Antibody side chains against a DUF2624 domain-containing protein

The target is a DUF2624 domain-containing protein from Peribacillus: MKLFETIINMKINRMSTDELLSIGGQYGIQISRQQGNQIVQLLRGKNINIFNESERNKLLAQIAQICNPTTAKQVESIFKQLTNT

The starting antibody Fv, numbered sequentially along each chain: VH: EVQLQESGPSLVKPSQTLSLTCSVTGDSVSLGIWSWIRKFPGNKLEYMGYIALDGDTYYHPSLKSRISITRDTSKNQHYLQLSSVTTEDTATYYCANLLKAYWGEGTLVTVSA VL: DIVLTQSPATLSVTPGDSVSLSCRASQSVDIDLHWYQQKSHESPRLLIKYASELLSGIPSRFSGSGSGTDFTLSINSVETEDFGMYFCQQDSRNPVTFGGGTKLEIK

The predicted pose of the binder on its target:
């Protein structure tokens, strides 16, 4: 499963702001473009492994600060679905 | 509960395009990597390709000129098209999410004049 | 492409026998080697991931070992429900490939 984890991490880390906003909208997550830009800045170049619980939780805490805790929980649900955890 | 179900014609004539649908319930086609695999007579399995969460595709090099994998996220479905089929394309076709170990039931497609 | 060679092609046994199935990779796949069972008219069922990690709900008589190029699936005391095809699969790199399979059949 290493190949597919690598692909998912690469896609998450390379996500553009437009892609982030579009996916968020599909799941009823409304964030501003400014908030989306800040989240993309957290991801780009960092090689975050969302399959690693510690790295995932650190990212979610930063998303809660940029947006709010409710949005972070929605994102957490999406990450858990992606990682099958 | 996640379920994957293949659907489409069970008989296709040579030179035609084989078209299959994978219907997914209990998970989202827009989240994950969704694959097609086929099993030939004689039990040989061949990985055909995938569509990823951003819509990017990967195709096995031997199929690249003939294969297309697409999706419709509003219907929660993804699709296989294989053009210019021959009798050698007769197989049971599976859709799958290999990371999560989900497999469809499989559908036998026979290519015969 | 990474070729996975499974041996033997067919293994005829009596229930209660213990068996080992071999999968050899043409290049190292580290531990990115997974084992499936497929019974007649069923979908493949993942038994073991990452060479040795038994999936929840799979009987403990199944086990896996190996890394790099040589891998083994072992079944301690085969039961009648275990007969069928067994495939190894690698996803160290594209394309994903499967072994040719070992048929486990009743003697």

All structures and binding effects described here are computed, not measured.

Heavy-chain L53 rests against target K11, and heavy-chain L99 against target M1 and F51. With the starting design as the reference, what do L53F and L99S do together? The modelled interface deteriorates sharply. F53 reaches target I8, K11, I12 and L82, but S99 only grazes M1 and F4. Losing the leucine's hydrophobic contact may outweigh anything the ring adds.

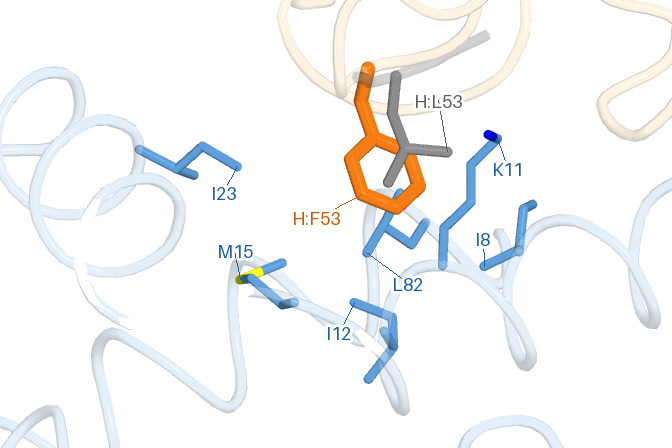
Heavy-chain L53F, with the old side chain gray, the new one orange, and target I8, K11, I12, M15, I23 and L82 blue. The close-ups each come from a single predicted structure, whose polar contacts are dashed; the discussion ignores those that don't recur across predictions.

Light-chain Y50 touches target M1 and hydrogen-bonds to E5, while light-chain R93 hardly meets target L3. How do Y50L and R93S fare? The pair is predicted to be harmless but no better, so the reference stands. L50 still covers M1, and S93 stays peripheral. The lost bond to E5 appears dispensable.

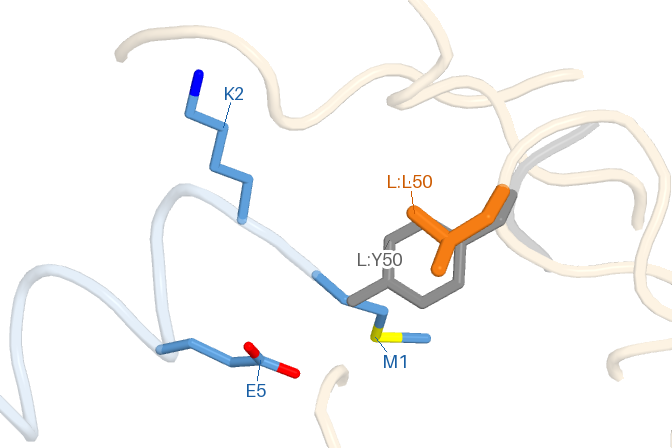
Light-chain Y50L beside target M1, K2 and E5.

What follows from heavy-chain S28D and light-chain N94L, where the serine hydrogen-bonds to target Y27 and the asparagine lies against target L3? The modelled interface improves, and both replacements enter the reference. D28 and L94 keep the same partners, while heavy-chain L53 gains target L82 and a few light-chain contacts disappear. A carboxylate may accept the tyrosine's hydrogen bond more readily, and leucine is a natural neighbor for leucine, but their shares cannot be separated.

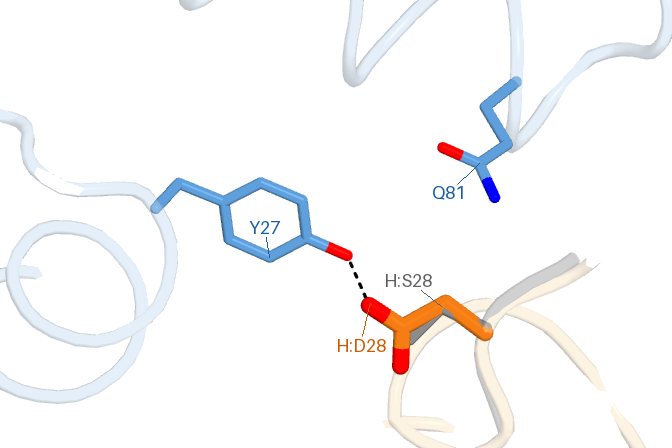
Heavy-chain S28D with target Y27 and Q81.

Heavy-chain L31 sits among target Y27, I78, Q81 and L82, and heavy-chain D56 forms a salt bridge with target K11. What is the effect of L31V with D56E? This combination is predicted to be harmful. E56 preserves the bridge, but V31 loses I78, and heavy-chain D27 loses its hydrogen bond to target Q81. Valine is probably too short for this pocket.

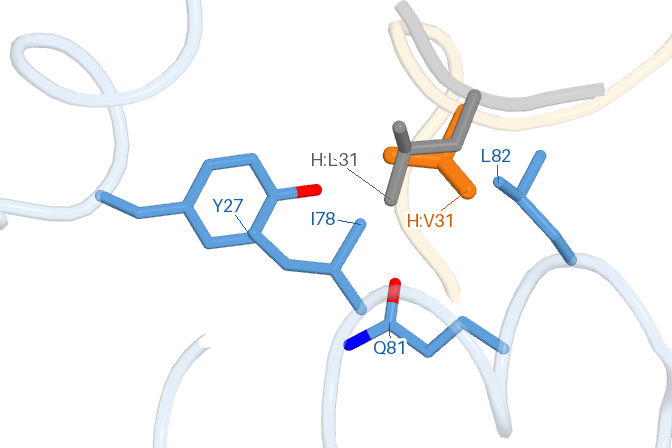
Heavy-chain L31V among target Y27, I78, Q81 and L82.

The next trial makes heavy-chain D27N, at the residue bonded to target Q81, and S30R, at one that skims target Q26 and Y27. What happens? The modelled interface holds level, and neither is adopted. N27 gives up its bond, while R30 bonds to Q26 and the backbone of heavy-chain D28 bonds to Q81. These polar exchanges may simply cancel.

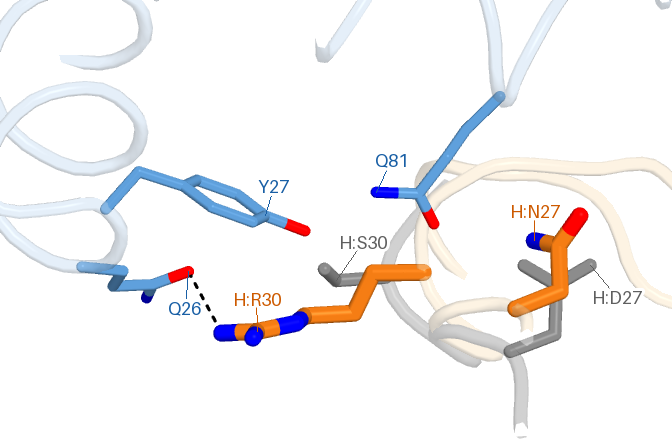
Heavy-chain S30R and D27N near target Q26, Y27 and Q81.

Heavy-chain Y50, in CDR-H2, lies on target F4 and I7. What comes of Y50R together with heavy-chain L31F, in the pocket lined by target Y27, I78, Q81 and L82? They are predicted to be very harmful. The complex cannot be placed reliably, so there are no new contacts to interpret. A charge against hydrophobic side chains and a rigid ring in a leucine's place are both plausible causes.

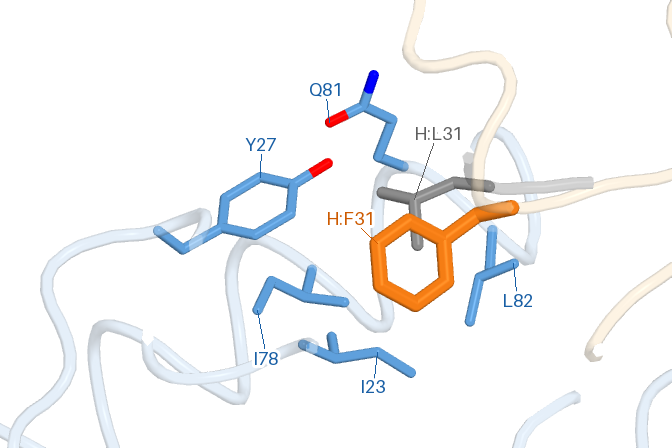
Heavy-chain L31F, laid onto the earlier design's pose, with target I23, Y27, I78, Q81 and L82.

In the reference, heavy-chain L99 contacts target F51, and light-chain D32 only brushes target M1 and K2. How does the interface respond to L99N and D32L? In the model, it deteriorates. N99 bonds to the M1 backbone and touches target F4, and L32 meets K2, but the F51 contact is gone. As with serine, a polar residue at 99 seems a poor substitute for leucine.

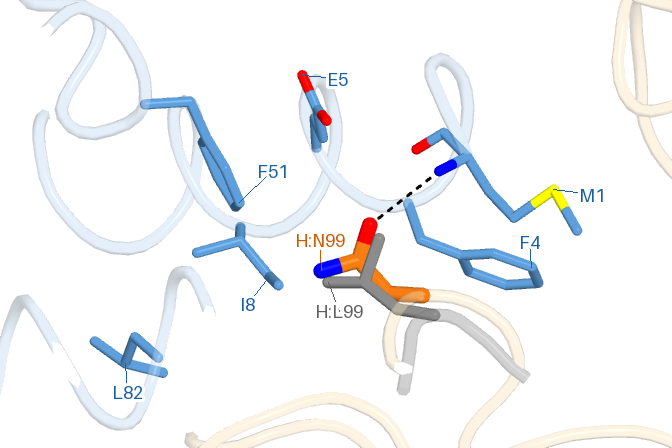
Heavy-chain L99N with target M1, F4, E5, I8, F51 and L82.

Heavy-chain K100 hydrogen-bonds to the backbone of target Q81 and touches N84, while light-chain L94 meets target L3. What do K100N and L94N bring? The modelled interface deteriorates severely. Both asparagines keep the neighboring contact, but the bond from position 100 vanishes, and heavy-chain L53 leaves target L82. Lysine's reach and charge probably suit the exposed carbonyl at this helix end, although undoing L94 may also contribute.

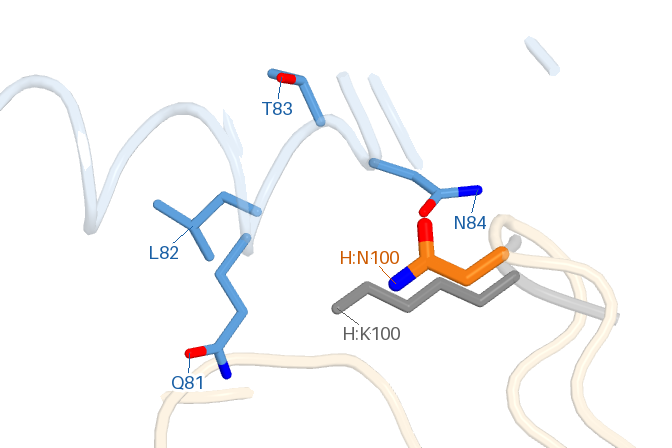
Heavy-chain K100N beside target Q81, L82, T83 and N84.

Consider heavy-chain D28G and L98R, where the aspartate bonds to target Y27 and the leucine rests on target F4. Where do they lead? This trial is predicted to be strongly harmful. G28 loses its bond, and R98 leaves F4 for target I8 and the L82 backbone as the pose shifts. Arginine is likely ill suited to this hydrophobic center, though the missing aspartate could matter too.

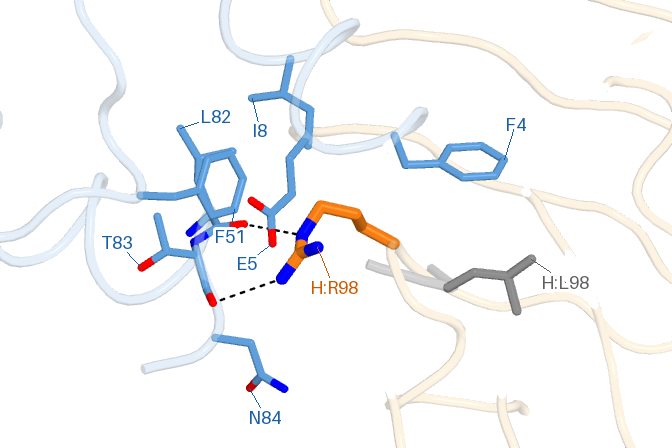
Heavy-chain L98R, with the old binder laid onto the new pose, near target F4, E5, I8, F51, L82 and N84.

Heavy-chain S30 has little contact with target Q26 and Y27, and heavy-chain L53 now touches target I8 and L82. What about S30G with L53F? The pair is predicted to be helpful and joins the reference. F53 spreads across target I8, K11, I12, I23 and L82. G30 remains marginal, while heavy-chain D28 settles against Y27. The ring probably fills a broad hydrophobic hollow, and glycine may help the loop adjust. This also points to L99S as the likely liability in the first trial.

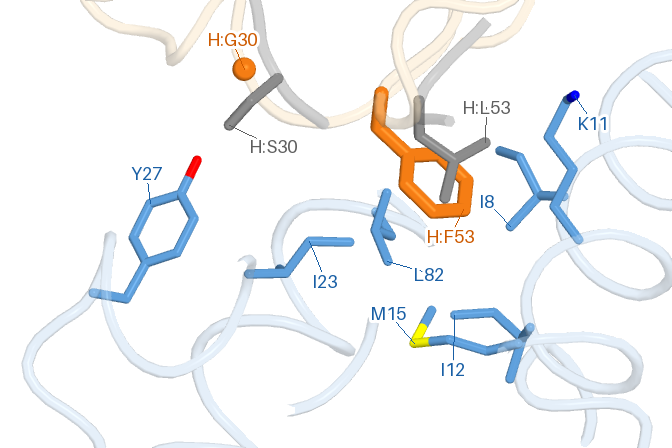
Heavy-chain L53F and S30G with target I8, K11, I12, M15, I23, Y27 and L82.

How do heavy-chain L31W and light-chain D91Y compare, given that L31 contacts target Y27, I78, Q81 and L82, and D91 contacts target M1 and L3? The modelled interface deteriorates. W31 adds target I12, I23, F79 and a bond to the I78 backbone, but leaves Y27, and heavy-chain F53 loses L82. Y91 trades its partners for target F4. Tryptophan may crowd F53, so touching more residues need not mean fitting better.

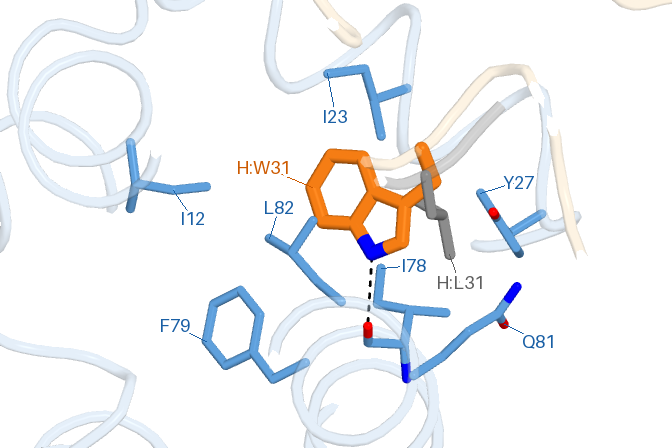
Heavy-chain L31W among target I12, I23, Y27, I78, F79, Q81 and L82.

Heavy-chain D54 lies against target K11 and forms a salt bridge with it. What results from D54Y plus heavy-chain L31F, again in the pocket between target Y27 and L82? A large deterioration is predicted. Y54 turns toward target M15, E19 and I23, bonding to the E19 backbone. F31 gains I23 but loses target Q81, as does heavy-chain D27. The new contacts apparently cannot repay the lost charge pairing and altered pocket fit.

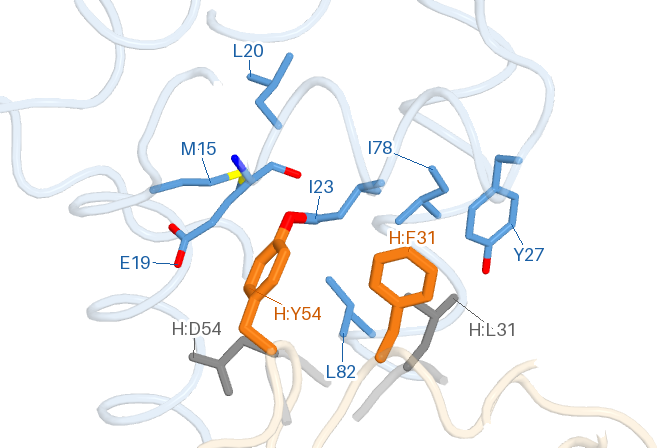
Heavy-chain L31F and D54Y with target M15, E19, I23, Y27, I78 and L82.

Heavy-chain L99 touches target M1 and F51, and its neighbor K100 engages target Q81 and N84. What if L99K and K100L swap them? The exchange is predicted to be very harmful. K99 lies against target F4, E5 and F51 but loses M1, while L100 keeps N84 without bonding to Q81. The loop's composition is unchanged, which suggests that each chemistry is needed in its own place.

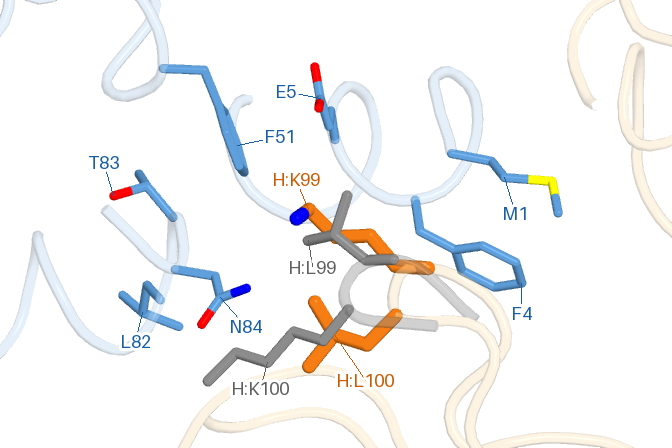
Heavy-chain L99K and K100L near target M1, F4, E5, F51, L82 and N84.

What do heavy-chain F53G and D54Y do, when the ring occupies the hollow around target I8, I12 and I23 and the aspartate pairs with target K11? The modelled interface deteriorates greatly. G53 has no lasting contact, Y54 touches K11 without a salt bridge, and heavy-chain A52 loses K11. CDR-H2 seems to forfeit hydrophobic and electrostatic support at once.

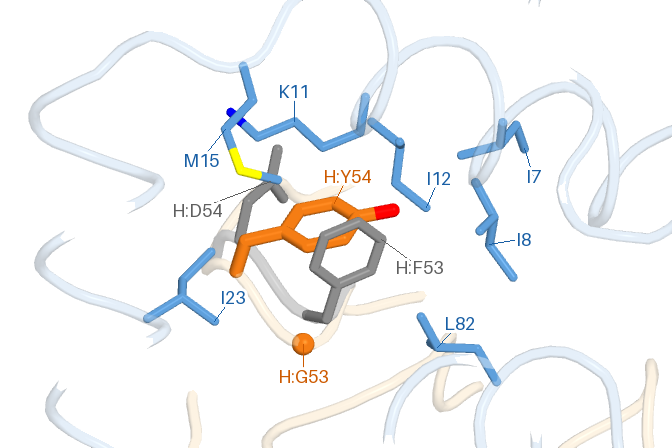
Heavy-chain F53G and D54Y with target I7, I8, K11, I12, I23 and L82.

Heavy-chain Y50 covers target F4 and I7, close to the hollow where F53 meets target I8 through L82's side chain. How do Y50G and F53V turn out? They are predicted to be severely harmful. G50 makes no consistent contact, and V53 scarcely reaches target K11. Heavy-chain Y58 picks up I7 and K11, but apparently cannot make up for two missing rings.

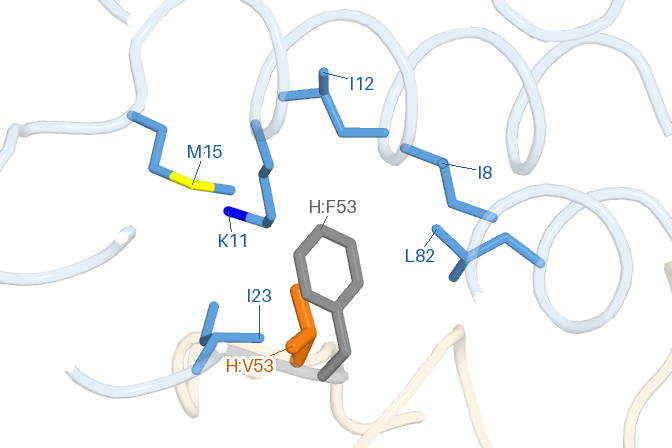
Heavy-chain F53V facing target I8, K11, I12, M15, I23 and L82.

Heavy-chain F53 contacts target I8, K11, I12, I23 and L82, and light-chain L94 contacts target L3. What is the outcome of F53Y with L94N? The modelled interface deteriorates, despite new hydrogen bonds elsewhere. N94 still meets L3, but Y53 retains only K11 and L82. Its hydroxyl may be costly to bury among isoleucines, and the more polar residue at 94 could share the blame.

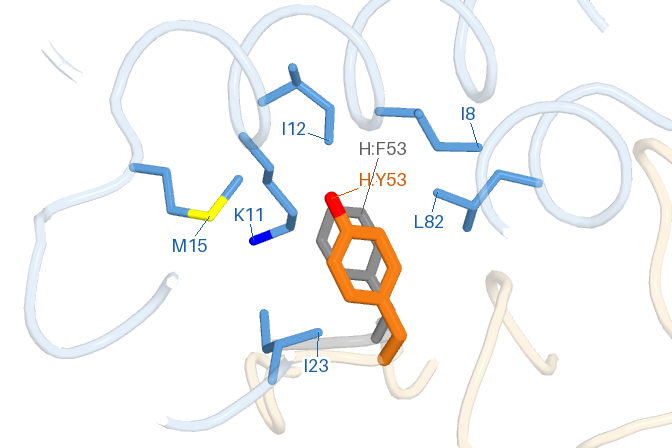
Heavy-chain F53Y facing target I8, K11, I12, M15, I23 and L82.

Heavy-chain G30 skims target Y27, while light-chain Y50 touches target M1 and now bonds to the K2 backbone. What follows from G30S and Y50F? These replacements are predicted to be harmful. S30 hydrogen-bonds to Y27, but heavy-chain D28 no longer packs against that ring. F50 touches K2 without the bond and loses M1, as does heavy-chain L99. Since leucine was tolerated at 50 earlier, the missing hydroxyl alone is a doubtful explanation. The weaker hold on M1 or the return of serine may matter more.

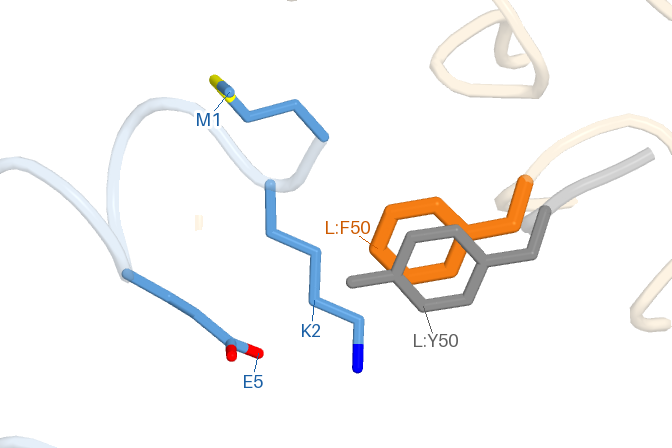
Light-chain Y50F beside target M1, K2 and E5.

The best design by prediction carries heavy-chain S28D, S30G and L53F and light-chain N94L, and its interface is modelled with confidence: VH: EVQLQESGPSLVKPSQTLSLTCSVTGDDVGLGIWSWIRKFPGNKLEYMGYIAFDGDTYYHPSLKSRISITRDTSKNQHYLQLSSVTTEDTATYYCANLLKAYWGEGTLVTVSA VL: DIVLTQSPATLSVTPGDSVSLSCRASQSVDIDLHWYQQKSHESPRLLIKYASELLSGIPSRFSGSGSGTDFTLSINSVETEDFGMYFCQQDSRLPVTFGGGTKLEIK

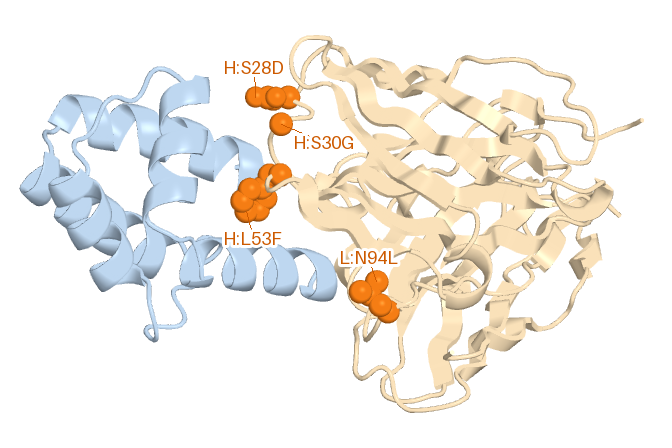
The final complex, with the target pale blue, the binder pale orange and the side chains that differ from the start as orange spheres.

The predictions favor a closely fitted hydrophobic center, although paired replacements make each position's role an inference. On the heavy chain, that means phenylalanine at 53 for the target's I8, I12, I23 and L82 hollow, and leucine at 31 between target Y27 and I78. Heavy-chain I33, Y50 and L98 cover target F4, and L99 meets target M1 and F51. Light-chain L94 suits target L3.

Around this center, they favor acidic heavy-chain residues at 54 and 56 for target K11, aspartate at 28 for target Y27, glycine at 30, and lysine at 100 for the target Q81 backbone. Heavy-chain 27 and light-chain 93 look more tolerant. They disfavor polar or charged side chains at heavy-chain 98 and 99, loss of the ring at 50 or 53, a hydroxyl at 53, valine or aromatics at 31, and trading hydrophobic fit for extra hydrogen bonds.